Side-chain replacements in a minibinder against an MHC class I-like protein

The target is the MHC class I-like antigen recognition-like domain-containing protein of Sinocyclocheilus grahami.

Target sequence, possibly a single domain: LVFTLTVTSFLFCHNFSSERHHLLYFYTALTKPDGLSGPVFSAVGVYDDRWISRYSNEEQTWKRDCLDAEIWRDTKEPRDPRDWFLHQVNALANCTNSTCDGLHTLQRRVGCEVEKRPDGSVMHVNAFDEYGYDGEQFIAFHSATMQWIEKTPKAKETRMKWNNQRVRRQVLKMVLTPLNHSICLLHEFIK

Starting minibinder: NDEDDLLTEYMLWELRRVYILNPGMSEEQRDEMYKFMKENAKDKEEFEKEFKIVKKKSEKVRAQ

Predicted structure:
């Protein structure tokens, strides 16, 4: 009797279990006021609990592992996104000729989460692209409407600009739509 | 301008990953992405050389 109940409980728990995966990239860019030393850019890409990309300030290059190592192996990497992020934070802080009066931060959190049923079908997918400025929410992408949504008044001009950038909208449509949710299933690729 | 160039390079960087990793794309979607990447590449001859490698990686993912 006890054995029978134990087996039944295991089967019910196992049959209702779902599988979750995350692909996340985090970026941080800083303005550099006079007299401040140190790195101005940081980035990491993770799949679940392990890194797959990180920017090394010591070598001024990316370090890739796992899936990202395979993606970039034997290819010439395009111009990396570091310069774009530095351009953006300097613009938001109104820096002139790369000279800034204060320390400001721009952060991006971008990625997706997927939940799979035990049969391997996709139950749920969530994609997001979120920016913070000086530690506060700044602007976020709302995938259902395909629009950037300001989170603070300072982001109003950014919202209007980004929602009118054809290249950005076309790429985000390709990256963040439900048809591209497979990208969060890296474990299927790595097997 | 320089900002537009930086944005374009960043967007193409992200798009290559999607092309390789998404086995569920139709041939029409794959053609659309290829054309978009080619149109926005600064050096189209270099792009075509690199894209042969990208395509092989995509085919490896789809075979799994």
């Amino acid at each position: 009797l006890v054995f029978t109940l134990t087996v039944t409980s295991f089967l019910f728990c196992h049959n209702f279990s779902s599988e979750r995966h995350h692909l996340l990239y985090f970026y941080t860019a800083l303005t550099k006021p006079d007299g401040l030393s140190g790195p101005v850019f940081s980035a990491v890409g993770v799949y679940d609990d392990r890194w797959i990309s990180r920017y090394s300030n010591e070598e001024q290059t990316w370090k890739r592992d796992c899936l990202d190592a395979e993606i970039w192996r034997d290819t010439k990497e395009p111009r990396d996104p570091r310069d774009w992020f530095l351009h953006q934070v300097n613009a938001l802080a109104n820096c002139t000729n790369s000279t800034c009066d204060g320390l400001h931060t721009l952060q991006r959190r971008v990625g997706c989460e997927v939940e799979k049923r035990p049969d391997g079908s996709v139950m749920h997918v969530n994609a997001f692209d979120e920016y913070g400025y000086d530690g506060e929410q700044f602007i976020a992408f709302h995938s259902a409407t395909m629009q950037w949504i300001e989170k603070t008044p300072k982001a109003k001009e950014t919202r209007m600009k980004w929602n009118n950038q054809r290249v950005r909208r076309q790429v985000l449509k390709m990256v963040l739509t439900p048809l591209n949710h497979s990208i969060c299933l890296l474990h299927e690729f790595i097997k | 301008n320089d900002e537009d160039d930086l944005l374009t390079e960043y967007m193409l960087w992200e798009l290559r990953r999607v092309y390789i990793l998404n086995p569920g794309m139709s041939e029409e979607q794959r053609d659309e992405m290829y054309k978009f990447m080619k149109e926005n590449a600064k050096d189209k001859e270099e792009f075509e050389k690199e894209f042969k490698i990208v395509k092989k990686k995509s085919e490896k993912v789809r075979a799994q």

Every structure and outcome here comes from computation, and none from measurement.

1. Is the binder predicted to be worse after L21H, which replaces a helix 1 leucine lying against target Leu67, Ile71, Ile183 and Leu186? Yes, it is worse, so the starting design remains the incumbent. The mutant has no reliable pose, probably because polar histidine suits this greasy patch poorly.

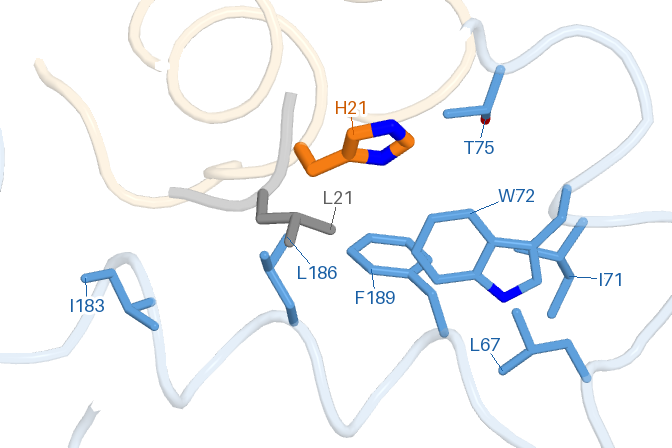
L21H near target Leu67, Ile71, Ile183 and Leu186, with the old side chain gray, the new one orange and target residues blue. These views use one predicted model apiece and draw its polar contacts as dashes; only those that persist from model to model count as bonds in the text.

2. Does Y10F/R16A/K57L reduce predicted binding, given that binder Tyr10, Arg16 and Lys57 hydrogen-bond respectively to target Arg108, Thr75 and the backbone of Glu70 and Arg73? No, it increases it, and this mutant becomes the incumbent. Phe10 keeps the tyrosine's contacts with target Pro81, Trp84 and Phe85 and leans on Arg108. Ala16 has no lasting partner, while Leu57 meets target Trp72 and Thr75. Nonpolar packing may outweigh the lost hydrogen bonds, though no single replacement can be credited.

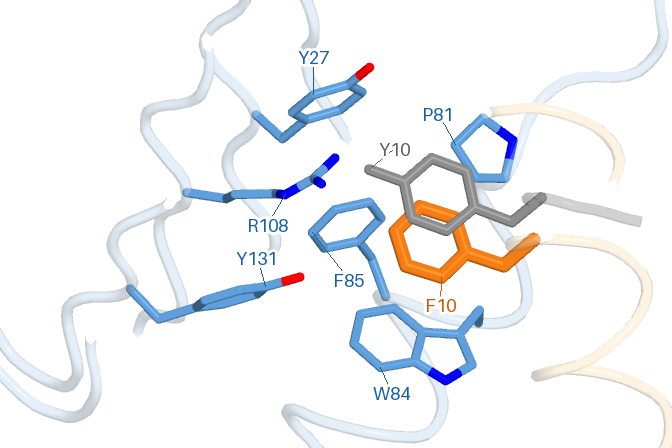
Y10F among target Pro81, Trp84, Phe85 and Arg108.

3. In helix 1, binder Leu6 touches target Asp83, Trp84 and His87, Leu15 touches Val171 and Met174, and Val18 touches Val175 and Ile183. Is modelled binding preserved, improved or reduced following L6I/L15V/V18G? Greatly reduced, with no dependable pose. Smaller side chains probably leave hydrophobic surface uncovered, and glycine may loosen the helix.

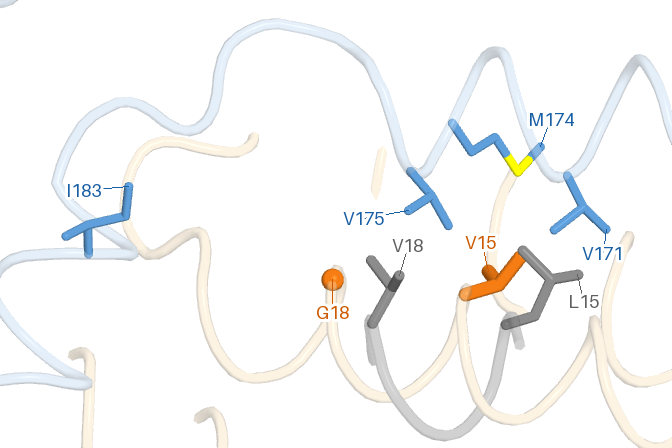
L15V/V18G beside target Val171, Met174, Val175 and Ile183.

4. The binder's loop residue Asn22 hydrogen-bonds to target Ser182 and the Leu179 backbone, while its Gln29 rests on Leu179. Up, down or flat: predicted binding after N22F/Q29F? Down. Phe22 meets target Leu23, Ser182 and Ile183, and Phe29 meets Met174, but binder Val18 loses Ile183. The rings may not repay the lost hydrogen bonds.

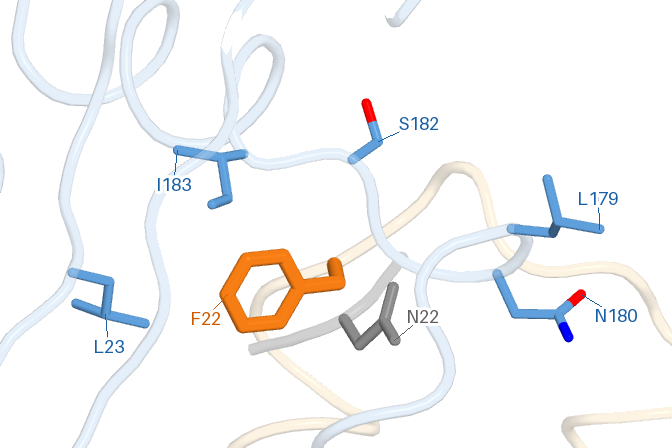
N22F with target Leu23, Leu179, Ser182 and Ile183.

5. How does W13R/L57K look for binding, when binder Trp13 lies against target Trp62, Pro78, Arg79 and Pro81, and binder Leu57 against Trp72 and Thr75? Very poor: predicted binding deteriorates sharply, and the pose is uncertain. The starting design docks with Lys57, so suspicion falls mainly on trading a broad ring for a positive charge near target Arg79.

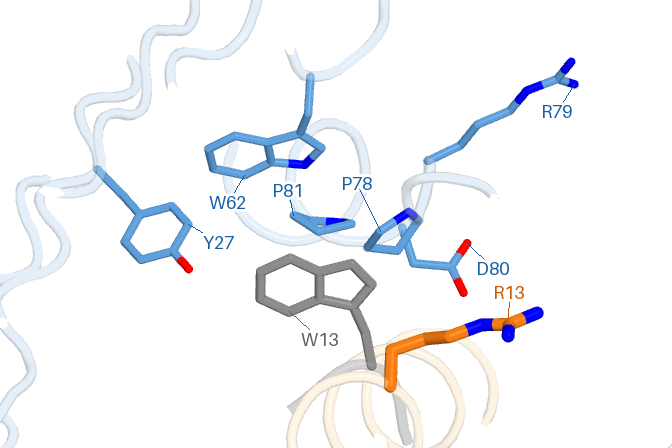
W13R among target Trp62, Pro78, Arg79 and Pro81.

6. Binder Met11 touches target Val167, Arg168 and Val171, and binder Glu14 forms a salt bridge with Arg108. Is M11I/E14Y expected to bind worse than the incumbent? Yes, far worse, and no convincing complex emerges. Losing the charge pair is a plausible cause, although branched isoleucine may also fit badly.

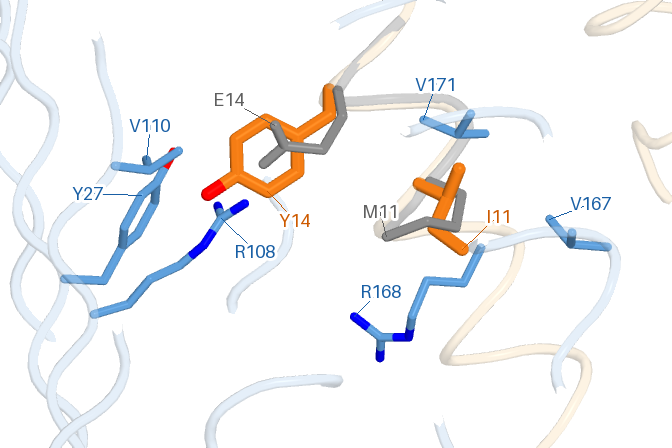
M11I/E14Y laid onto the earlier pose, with target Arg108, Val167, Arg168 and Val171.

7. Does F10L/M11L reduce binding, with binder Phe10 set against target Pro81, Trp84, Phe85 and Arg108, and binder Met11 against Val167, Arg168 and Val171? Yes, it is predicted to. Leu11 keeps the methionine's partners, whereas Leu10 holds only Pro81 and Trp84. That suggests the missing ring is to blame, though neither replacement is tested alone.

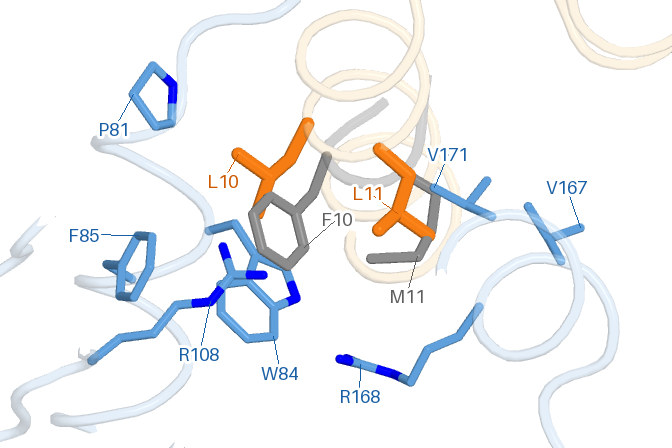
F10L/M11L with target Pro81, Trp84, Phe85, Val167 and Val171.

8. Is predicted binding preserved, improved or reduced following F36W, at a helix 2 position covering target Val167, Gln170, Val171 and Met174? Improved, making this the incumbent. Trp36 retains all those contacts and adds a hydrogen bond to Gln170. Tryptophan probably suits a hydrophobic patch with a polar rim because it offers both a wide face and a hydrogen-bond donor.

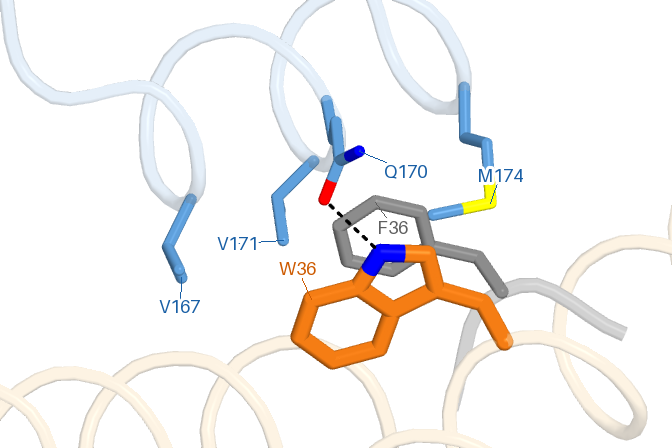
F36W against target Val167, Gln170, Val171 and Met174.

9. Binder Arg17 touches target Tyr25 and hydrogen-bonds to Tyr27, binder Trp36 bonds to Gln170, and binder Lys55 has no steady partner. Does computed binding go up, down or stay flat after R17Q/W36F/K55E? Far down. The binder shifts, Gln17 only grazes target Arg64 and Glu77, and Phe36 lacks the hydrogen bond and the Val167 contact. Undoing the previous gain probably contributes, but the other replacements' shares are unknown.

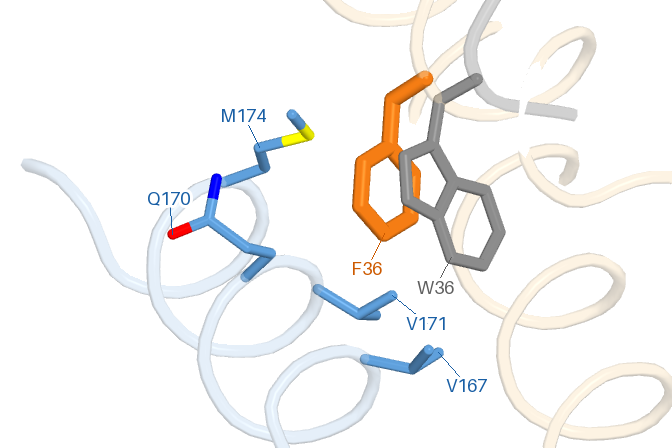
W36F beside target Val167, Gln170, Val171 and Met174.

10. How does E32R look, reversing the charge of a helix 2 glutamate that rests on target Met174? Very poor, with much weaker predicted binding and no trustworthy pose. That contact does not explain the loss, though added positive charge may be unwelcome near a target helix carrying Arg166 and Arg168.

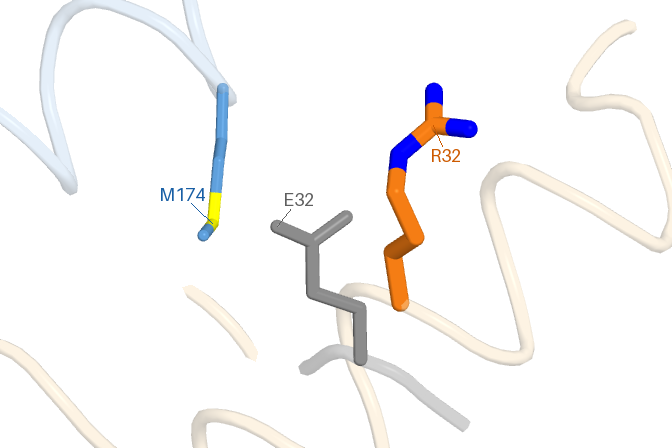
E32R next to target Met174.

11. Is the binder worse after N40D, at a helix 2 asparagine with no consistent target contact in the incumbent? Yes, it is predicted to bind far worse, and it cannot be placed with confidence. Aspartate adds a charge and removes a hydrogen-bond donor, but the contacts leave so large an effect unexplained.

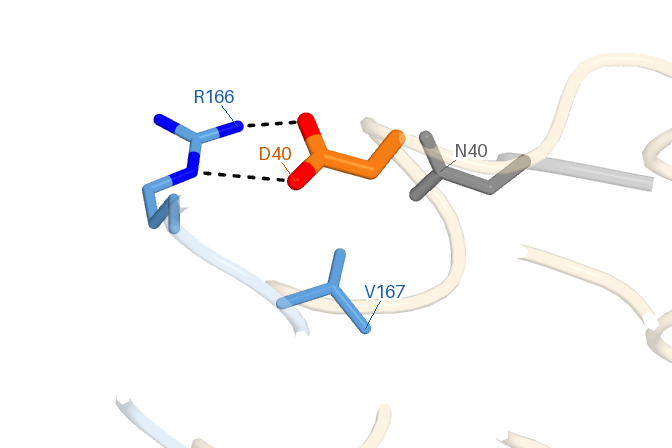
N40D near target Arg166 and Val167.

12. Does L12F/R17Q reduce modelled binding, when binder Leu12 has no regular partner and binder Arg17 engages target Tyr25 and Tyr27? No, it increases it, and both replacements are carried forward. Phe12 still makes no steady contact, Gln17 hydrogen-bonds to target Arg64, and binder Trp13 gains a hydrogen bond to Tyr27 and packing against Trp62. A neutral amide may sit better beside Arg64, but R17Q also appears in mutant 9, so any benefit seems to depend on context.

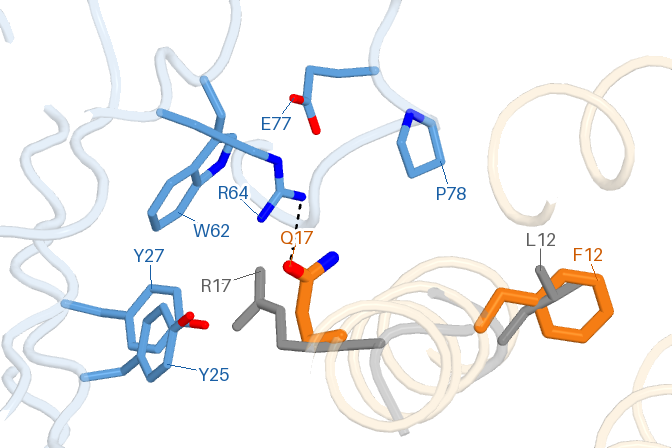
L12F/R17Q with target Tyr25, Tyr27, Trp62 and Arg64.

13. Binder Ile20 and Gly24 only brush target Arg64 and Phe189 respectively, and binder Glu32 rests on Met174. Is predicted binding preserved, improved or reduced following I20Y/G24E/E32K? Greatly reduced. No new side chain finds a lasting partner, the pose moves, and binder Glu3 loses target His87, Gln88 and Lys161. As with E32R, a positive charge at position 32 is a suspect, though it is not isolated here.

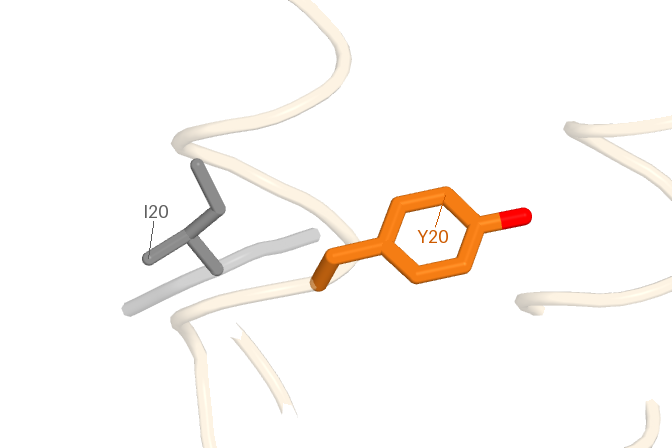
I20Y, with the old binder laid onto the new pose and no target residue near enough to draw.

14. Up, down or flat: expected binding after M11P, which removes the methionine contacting target Val167, Arg168 and Val171? Far down, without a credible pose. Proline lacks the backbone hydrogen that a helix needs, so it probably distorts helix 1 as well as giving up packing.

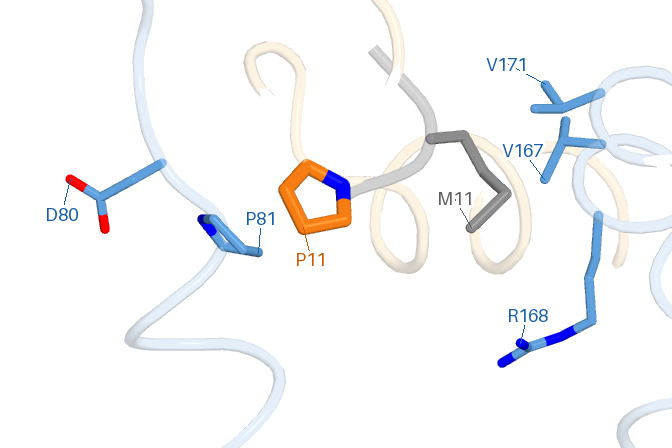
M11P laid onto the earlier pose, near target Val167, Arg168 and Val171.

15. How does Q17Y/N22L look, given that binder Gln17 hydrogen-bonds to target Arg64 and binder Asn22 touches Ile183? Very poor: computed binding falls steeply, leaving the placement unresolved. Tyrosine may be too bulky, or the loop may need asparagine, which mutant 4 also exchanges for a hydrophobic residue.

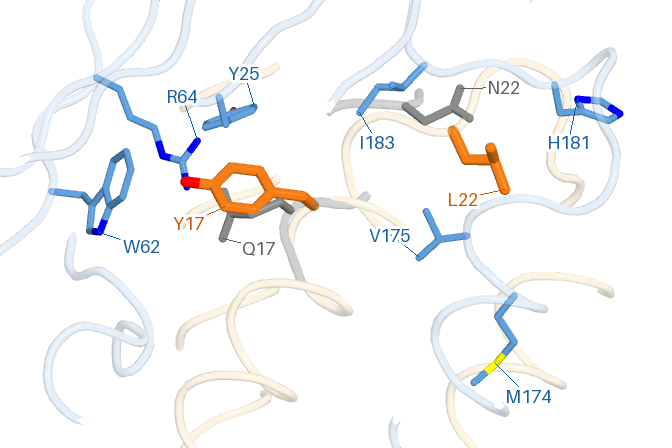
Q17Y/N22L laid onto the earlier pose, with target Tyr25, Trp62, Arg64 and Ile183.

16. Binder Phe10 nestles among target Pro81, Trp84, Phe85 and Arg108, and binder Pro23 meets Phe189. Is F10L/P23M a worse binder than the incumbent? Yes, far worse by prediction, with no settled pose. As in mutant 7, leucine may underfill the ring's site, and losing proline may also slacken the loop.

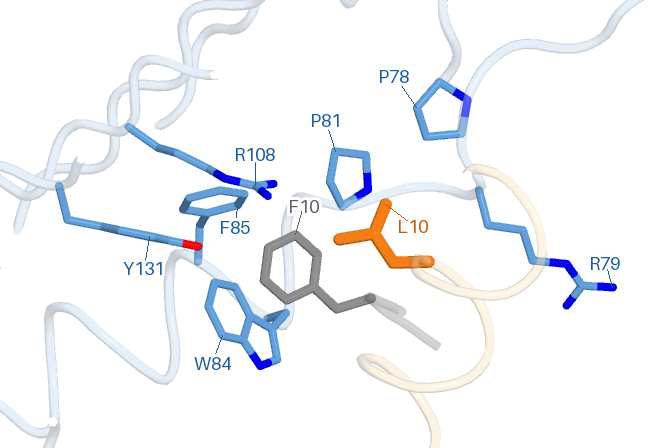
F10L among target Pro81, Trp84, Phe85 and Arg108.

17. Does L6Y reduce predicted binding, enlarging a side chain that sits against target Asp83, Trp84 and His87? Yes, severely. The binder shifts, Tyr6 merely skims target Val167, and binder Glu3 loses His87, Gln88 and Lys161. The site probably lacks room for tyrosine, which would dislodge the start of helix 1.

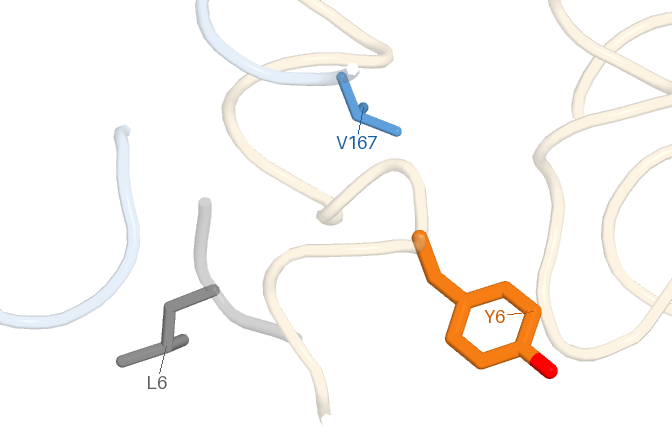
L6Y near target Val167, with the old binder laid onto the new pose.

18. Binder Trp13 hydrogen-bonds to target Tyr27 and covers Trp62 and Pro78 through Pro81. Binder Leu15 and Trp36 share target Val171 and Met174, with Trp36 also reaching Val167 and Gln170. Is modelled binding up, down or flat after W13Y/L15W/W36V? Down. Tyr13 hydrogen-bonds to Tyr27 and Trp62 but loses Pro78, while Trp15 and Val36 touch only Met174. Thinner packing on the target helix is a likely cost.

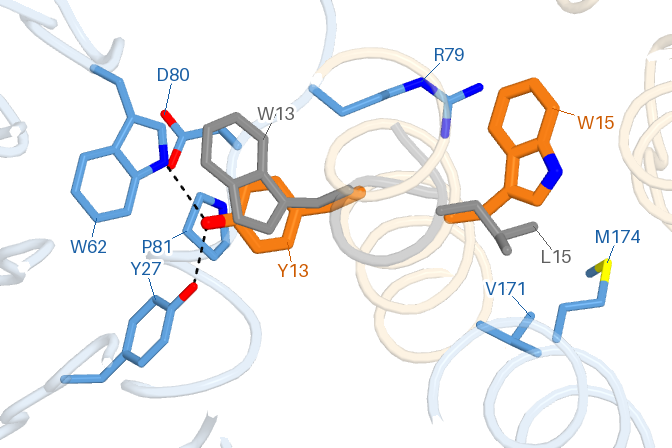
W13Y/L15W with target Tyr27, Trp62, Pro81, Val171 and Met174.

The best design is mutant 12, which carries Y10F/L12F/R16A/R17Q/F36W/K57L. It has a confidently modelled interface and is predicted to bind far better than the start.

Final sequence: NDEDDLLTEFMFWELAQVYILNPGMSEEQRDEMYKWMKENAKDKEEFEKEFKIVKKLSEKVRAQ

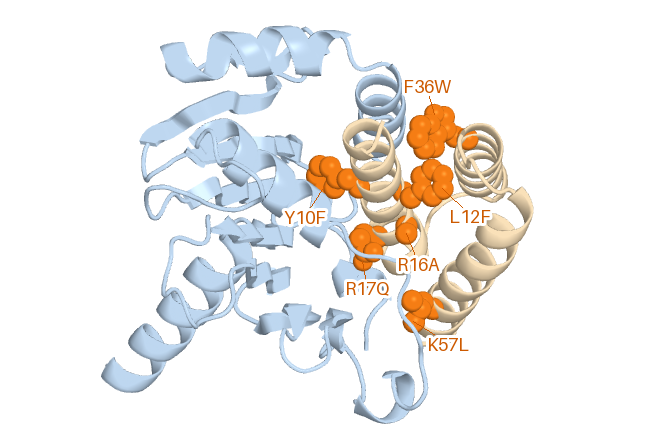
The final complex, with the target pale blue, the binder pale orange and side chains that differ from the start as orange spheres.

The predictions favor an intact helix 1 carrying most of the interface. Its core is aromatic, with binder Phe10 against target Pro81, Trp84 and Phe85, and binder Trp13 against Tyr27, Trp62 and the Pro78 to Pro81 loop. Nonpolar binder Leu6, Met11, Leu15, Val18 and Leu21 extend the packing, while binder Glu3, Glu9 and Glu14 pair with target Lys161, Arg79 and Arg108, and neutral Gln17 bonds to target Arg64. On helix 2, tryptophan at 36 is the only gain traced to a single replacement. On helix 3, Leu57 covers target Trp72 and Thr75, and binder Glu46 and Glu50 pair with Arg79.

The predictions disfavor tyrosine at binder position 6, proline at 11, histidine at 21, positive charge at 32 and aspartate at 40. Less certainly, since the evidence comes from combined replacements, they also favor keeping the rings at 10 and 13, the acid at 14, the valine at 18 and the asparagine at 22.